Scientist: The target is a RES domain-containing protein from Burkholderiaceae.

Target sequence: MNAGSRPSCKQSHPFLPLPLMKTRHSYHDAELVGCAYSRTDSTLLLSFECADGAVPKLLFSGVSAVRINDFCQQNVVSRLLISTSHAFASDEIRTYVNWANSQHDYRAAMTDEKAQTIDAAIAAKKSILFVLEPSVGAEVVAVCHGVQEID

Starting minibinder sequence: GIPEMIVELHRLKGIFDEAEAVYRASARNKGSSPERLGATFERFKVTRFAHAAQDYQLRKALAQ

Here is the predicted structure of the unmutated complex.
């Protein structure tokens, strides 16, 4: 009796961070117009309208933590920070990840040991920390395995 | 007006820079409690947001 191999239906290839994300301008003054989180797929989709008229989306895969705060009718991006191209200090990584895993009681959301494990994974580039700093409205912090720009 | 908005932008930048310095000092101190670390982080985020919001409003006003 053969042990069945799982059907190997290759679906999406997680793109490595694309050169397009490195060559696009910083999303400064772009408006965040939509968020879609899928627990089943562990994905987050952020939809933007940029000042130059572009309407890109960022697709996050392997999402292990996400927190979105203060999503309003208008959400204006100050900057996007991604740990693969931005050097977060070790203390920043831990604090953002703890915040993303908290609901309102910062100290009740994560043990120090778990925070240290995640900090090490981000420092080793095995995970990605993403931070959207707002000028208006929404702040976003996400921890994931990959992020790719689409559209 | 515009001159008042520029003065406010500089004031908020100073507050943001100070809050950032306090947070980073708290993060480097091994004796900092989770409560202190969280409080300094929240103030850092709030002041960064206030400064970024003022910058956006000033740039909007200059574009009119």
């Amino acid at each position: 009796m053969n042990a069945g191999s799982r059907p190997s239906c290759k679906q999406s290839h997680p793109f490595l961070p694309l050169p397009l994300m490195k060559t696009r301008h910083s999303y400064h003054d772009a408006e965040l117009v939509g968020c879609a989180y899928s627990r089943t797929d562990s994905t987050l989709l952020l939809s933007f309208e940029c000042a130059d008229g572009a309407v890109p989306k960022l697709l996050f895969s392997g999402v292990s933590a996400v927190r979105i705060n203060d999503f309003c009718q208008q959400n204006v991006v100050s900057r996007l920070l991604i740990s693969t191209s931005h050097a977060f200090a070790s203390d920043e990584i831990r604090t953002y990840v703890n915040w993303a895993n908290s609901q309102h009681d910062y100290r009740a959301a994560m043990t120090d040991e778990k925070a240290q494990t995640i900090d090490a994974a981000i420092a080793a580039k095995k995970s990605i920390l993403f931070v959207l700093e707002p000028s208006v409205g929404a702040e976003v912090v996400a921890v994931c395995h990959g992020v790719q720009e689409i559209d | 007006g515009i001159p008042e908005m520029i003065v406010e932008l500089h004031r908020l930048k100073g507050i943001f820079d100070e809050a950032e310095a306090v947070y980073r000092a708290s993060a480097r101190n091994k004796g900092s409690s989770p409560e202190r670390l969280g409080a300094t982080f929240e103030r850092f985020k709030v002041t960064r947001f206030a400064h970024a919001a003022q910058d956006y409003q000033l740039r909007k006003a200059l574009a009119q």

Colleague: Every structure and outcome here is a computed prediction, with no laboratory measurement behind it.

Scientist: What does the first candidate, F41Y/F49L/R59E in the binder's second helix, do?

Colleague: Predicted affinity decreases sharply. In the starting binder, Phe41 rests against the target's Thr95, Tyr96 and Trp99, Phe49 against its Pro134, and Arg59 bonds to its His28 and Asp29. Glu59 might repel that aspartate, but the candidate cannot be placed reliably. The starting sequence remains our template, the best design so far.

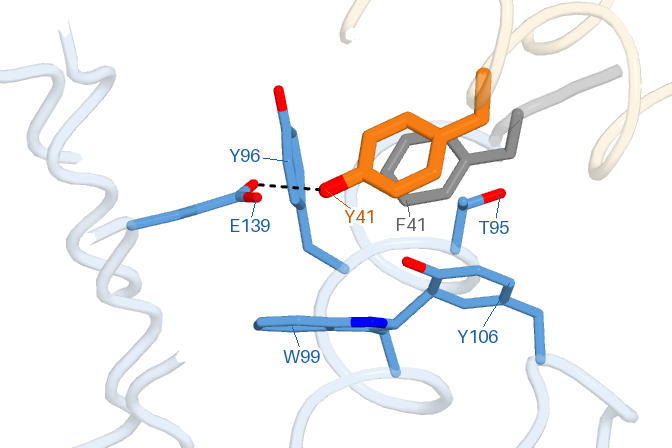
F41Y beside target Thr95, Tyr96 and Trp99, with the old side chain gray, the new one orange and target residues blue. These views use one predicted model apiece and draw its polar contacts as dashes; a bond that most other predictions lack is treated as absent in the text.

Scientist: And F41R/A52S/Y56R, on the same helix?

Colleague: Again a large decrease in predicted affinity, with no dependable pose. The template's Ala52 meets target Ser135, while its Tyr56 lies across target Asp29, Val76, Ser135 and Val136. Exchanging two rings for flexible, charged arginines probably sacrifices packing.

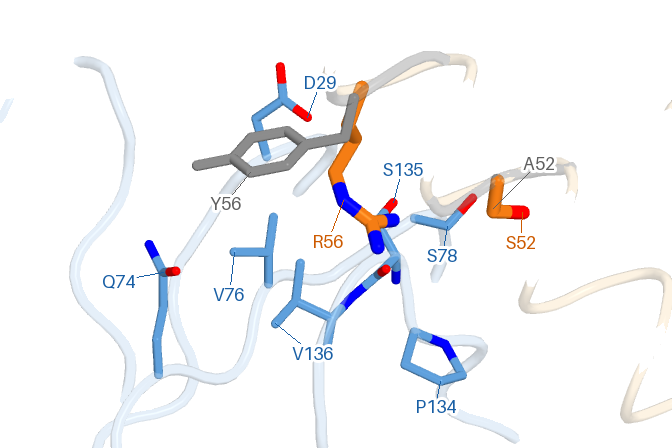
Y56R and A52S laid onto the template's pose, near target Asp29, Val76, Ser135 and Val136.

Scientist: What about Y23W/A53H, one mutation in each helix?

Colleague: Predicted affinity increases. Binder Tyr23 hydrogen-bonds to the target's Thr95 and Asp91 backbone; tryptophan gives up those bonds but spreads over target Glu92 as well as Thr95. Where Ala53 only grazes target Ser135, His53 reaches its backbone with a hydrogen bond. Binder Phe41 also picks up target Tyr106. Either mutation could be responsible, and both enter the template.

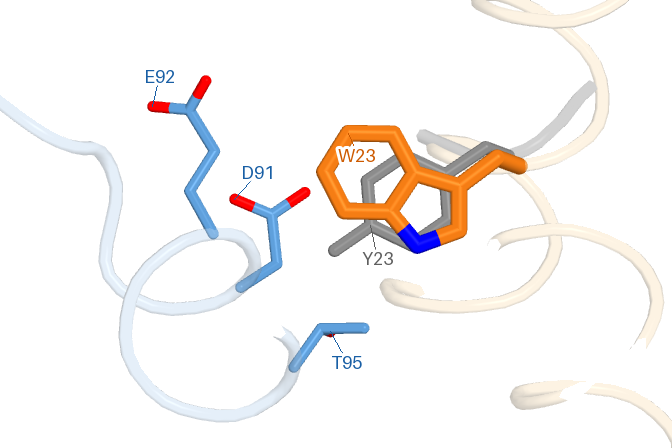
Y23W beside target Asp91, Glu92 and Thr95.

Scientist: How does K45M/H53T, in the second helix, compare?

Colleague: It decreases predicted affinity. Thr53 preserves the backbone hydrogen bond, and Met45 still leans on target Trp99, but neutral methionine cannot replace lysine's salt bridge to target Glu139. That is the likelier cause, although binder Phe41 also loses target Tyr106.

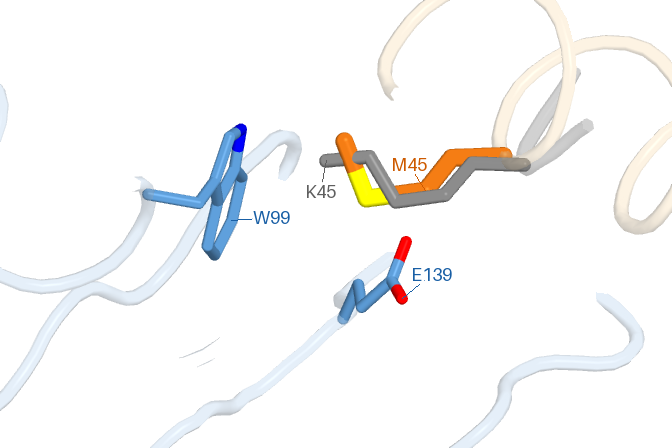
K45M with target Trp99 and Glu139.

Scientist: What happens with F41R alone?

Colleague: Predicted affinity decreases steeply, and the binder has no convincing placement. The template's phenyl ring nestles among target Thr95, Tyr96, Trp99 and Tyr106, a largely aromatic patch that apparently accommodates a long cation poorly.

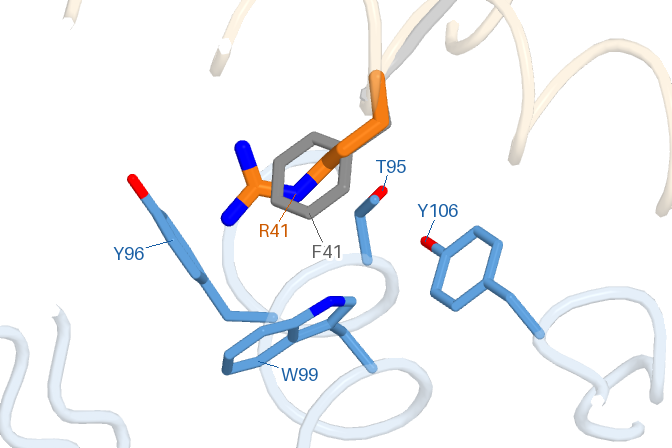
F41R overlaid on the template's pose, among target Thr95, Tyr96, Trp99 and Tyr106.

Scientist: And R24V/E35D/R48Y, spanning both helices?

Colleague: There is a large decrease in predicted affinity. In the template, Arg24 pairs with target Asp91 and Glu92, and Arg48 with target Glu133 and Glu139, while Glu35 has no consistent partner. Removing two positive charges facing acidic patches may explain it, but the new pose is too uncertain to tell.

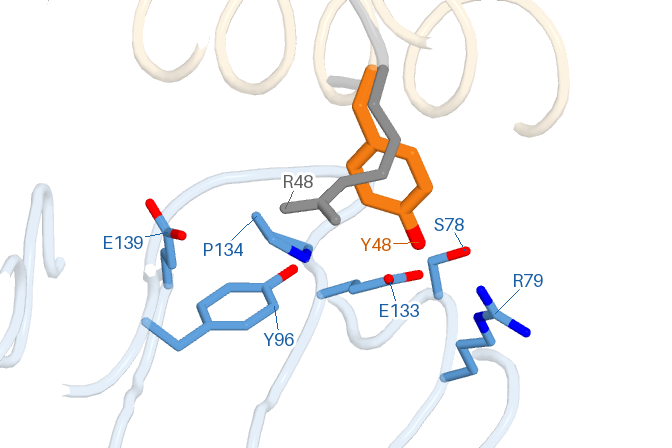
R48Y placed on the template's pose, near target Tyr96, Glu133 and Glu139.

Scientist: How does F41L/R59Y fare?

Colleague: Predicted affinity decreases greatly, again without a trustworthy pose. Leucine is hydrophobic but offers the target's aromatic patch less surface than phenylalanine, and tyrosine cannot reproduce Arg59's salt bridge to target Asp29. Both losses could contribute.

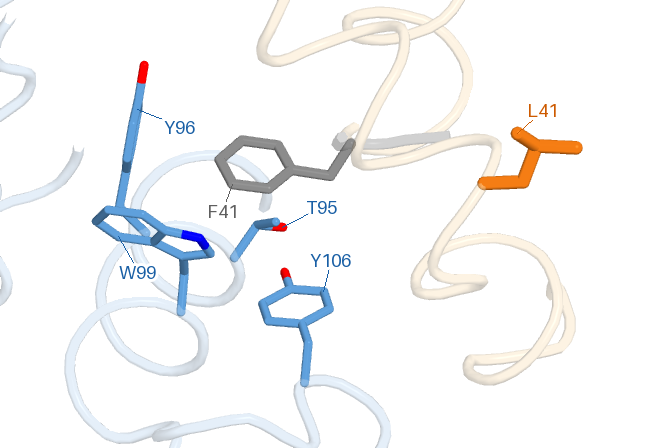
F41L superimposed on the template's pose, beside target Thr95, Tyr96, Trp99 and Tyr106.

Scientist: What about Y56R by itself?

Colleague: That is enough for a severe decrease in predicted affinity. No reliable complex emerges, which suggests that the tyrosine ring, lying against target Val76, Val136 and their neighbors, is an anchor that arginine cannot imitate, even with target Asp29 nearby.

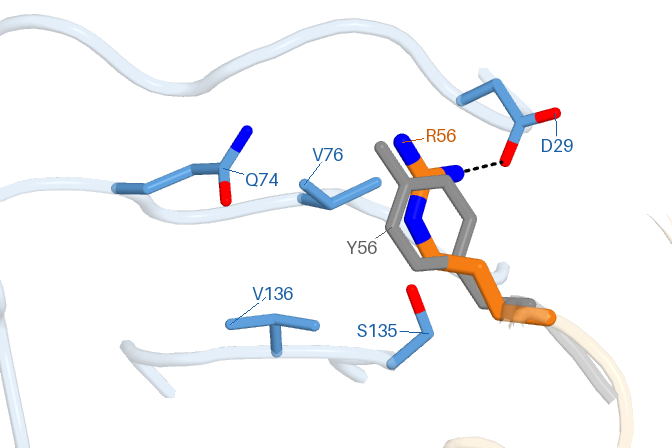
Y56R near target Asp29, Val76, Ser135 and Val136.

Scientist: And F49S, midway along the second helix?

Colleague: Predicted affinity is essentially unchanged, so the template stays. Phe49 covers target Pro134, Ser135 and Val136, whereas the small serine only brushes the first two. Despite its contacts, this ring seems to contribute little.

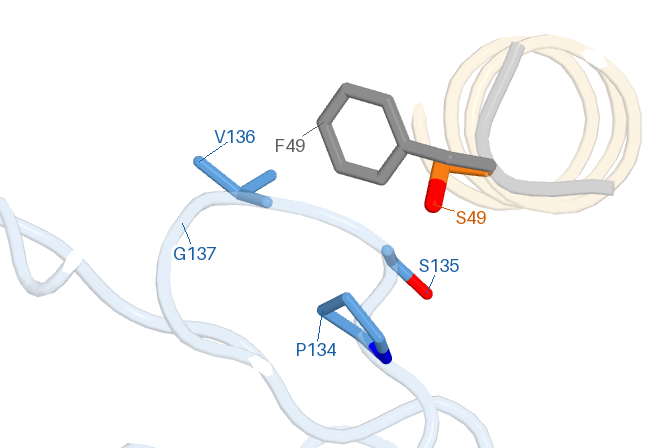
F49S beside target Pro134, Ser135 and Val136.

Scientist: What does G38L/H53S, also in that helix, give?

Colleague: A steep decrease in predicted affinity, with no settled pose. Binder Gly38 just reaches target Tyr106, so leucine may crowd that spot. Serine might also lose His53's bond to the target's Ser135 backbone, and the two effects cannot be separated.

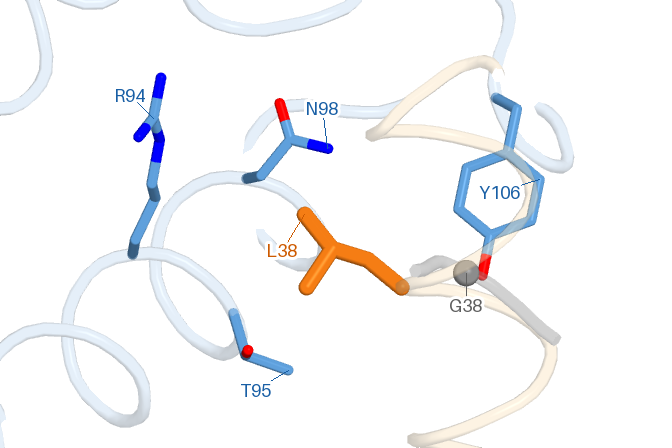
G38L with target Arg94, Thr95, Asn98 and Tyr106.

Scientist: How about R48M?

Colleague: Predicted affinity holds about level, and the template keeps arginine. Methionine drops the salt bridges to target Glu133 and Glu139 and a hydrogen bond to target Tyr96, yet still lies against Glu133. Binder Phe49 shifts its contacts toward target Glu139. A long, flexible side chain may therefore suffice at position 48, charged or not.

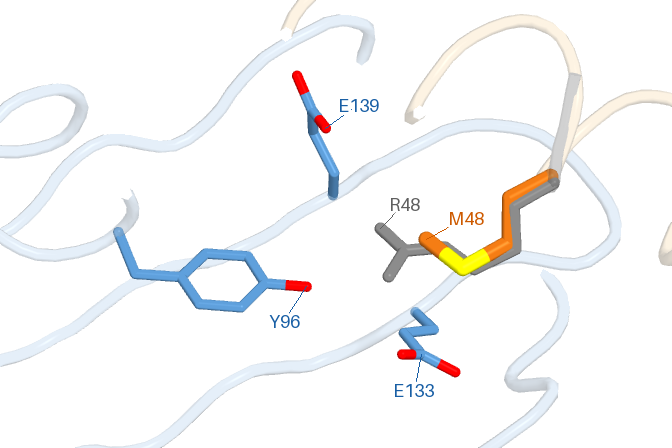
R48M beside target Tyr96, Glu133 and Glu139.

Scientist: And the candidate with F41Q/K45L/F49R?

Colleague: Its predicted affinity decreases sharply. Gln41 retains only target Thr95 from the aromatic patch, Leu45 forfeits the salt bridge to target Glu139, and Arg49 holds only target Pro134. Since position 49 tolerates serine, I suspect the other two mutations more.

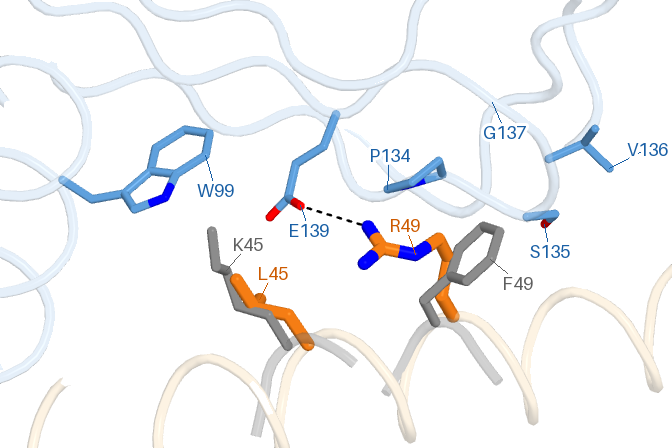
F49R and K45L near target Trp99, Pro134 and Glu139.

Scientist: What does F41D do?

Colleague: Predicted affinity decreases. The short, charged aspartate merely skims target Thr95, Trp99 and Arg107, again pointing to the value of the ring's packing. Binder Arg28 gains a salt bridge to target Asp91, which may soften the loss.

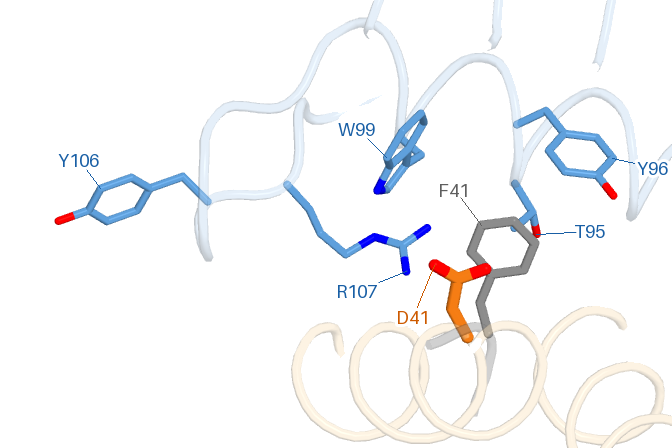
F41D among target Thr95, Tyr96, Trp99, Tyr106 and Arg107.

Scientist: And R24H, in the first helix?

Colleague: This increases predicted affinity, and His24 joins the template. Arginine's salt bridges to target Asp91 and Glu92 give way to a hydrogen bond with Glu92, and binder Arg48 loses its bond to target Tyr96. Those contacts do not explain the gain.

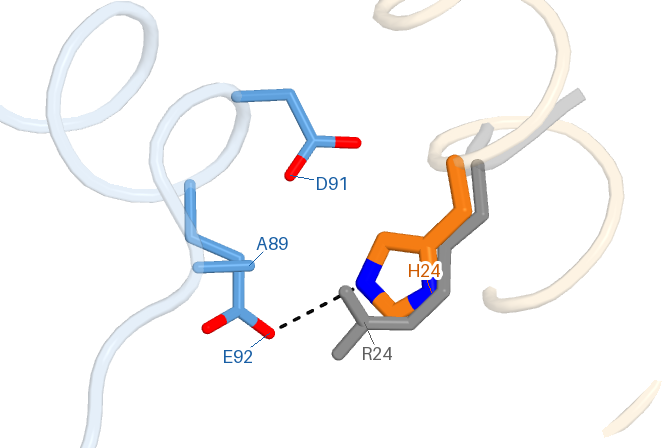
R24H beside target Ala89, Asp91 and Glu92.

Scientist: What comes of W23F/L37V/F49K?

Colleague: An increase in predicted affinity, so all three carry forward. Lys49 keeps phenylalanine's contact with target Pro134 and Val136, while adding a salt bridge to target Asp70 and a hydrogen bond to the target's Gly137 backbone. Its hydrocarbon stem and charged tip seem well suited to these loops. Val37, early in the second helix, meets target Tyr106, where leucine has no stable contact, and the smaller Phe23 keeps target Thr95 but releases Glu92.

Elsewhere, binder His24 moves its hydrogen bond to target Asp91, binder Arg28 pairs with that same aspartate, and binder His53 loses its backbone bond. No single mutation can take the credit.

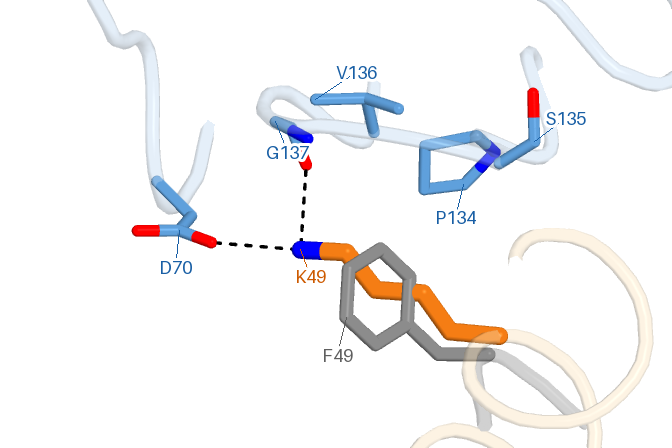
F49K with target Asp70, Pro134, Val136 and Gly137.

Scientist: How does R28V/V37W/K49H compare with that template?

Colleague: Predicted affinity decreases greatly. Val28, in the first helix, loses the salt bridge to target Asp91, and His49 loses the one to target Asp70, though it bonds to the target's Ser135 backbone. Bulky Trp37 meets target Arg94 instead of Tyr106. Binder Glu35 also parts from target Arg107, and binder Glu20 approaches the like-charged target Glu92, so poorer charge pairing is a plausible cause.

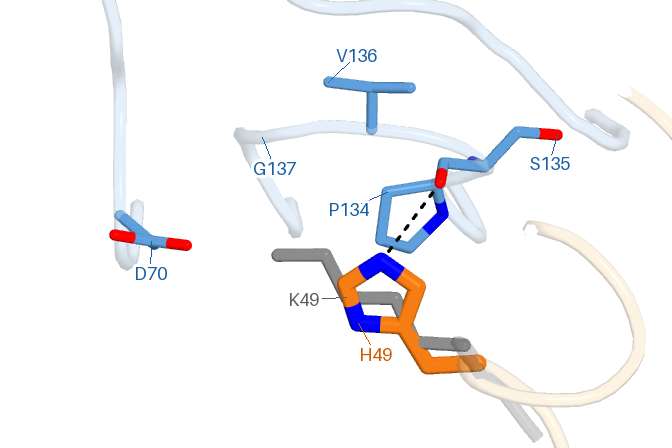
K49H near target Asp70, Pro134 and Ser135.

Scientist: And K49L/R59T?

Colleague: Predicted affinity decreases, leaving the template as it is. Leu49 sits against target Pro134 and Ser135 but cannot pair with Asp70, and Thr59 hardly reaches target Asp29. Each mutation removes a salt bridge, and either loss could matter.

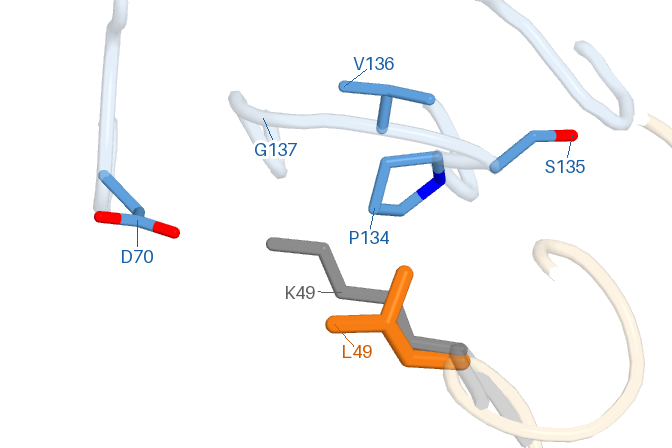
K49L beside target Asp70, Pro134 and Ser135.

Scientist: Which candidate ranks highest overall?

Colleague: The one carrying Y23F/R24H/L37V/F49K/A53H relative to the start. Its predicted affinity is far higher than the starting binder's, and its interface is modelled with confidence.

Its sequence: GIPEMIVELHRLKGIFDEAEAVFHASARNKGSSPERVGATFERFKVTRKAHAHQDYQLRKALAQ

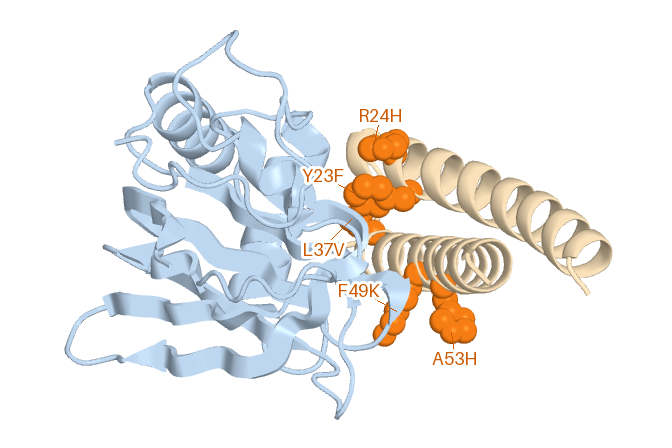
The whole final complex, with the target pale blue, the binder pale orange and side chains that differ from the start as orange spheres.

Scientist: So what does this target want from a binder?

Colleague: The predictions favor two aromatic anchors on the second helix: Phe41 against the target's Thr95, Tyr96 and Trp99, and Tyr56 against its Val76 and Val136. Around them they favor positive side chains, with binder Arg28, Lys45, Lys49 and Arg59 facing target Asp91, Glu139, Asp70 and Asp29 respectively, although that evidence comes from combined mutations.

On the binder's first helix, histidine is preferred to arginine at 24, and a ring at 23 covers target Thr95. Binder Val37 and His53 belong to favored combinations without being isolated. In an earlier template, methionine at 48 and serine at 49 are each tolerated.

The predictions argue against putting charge on either anchor, stripping the surrounding salt bridges and, more tentatively, adding bulk at binder positions 37 and 38.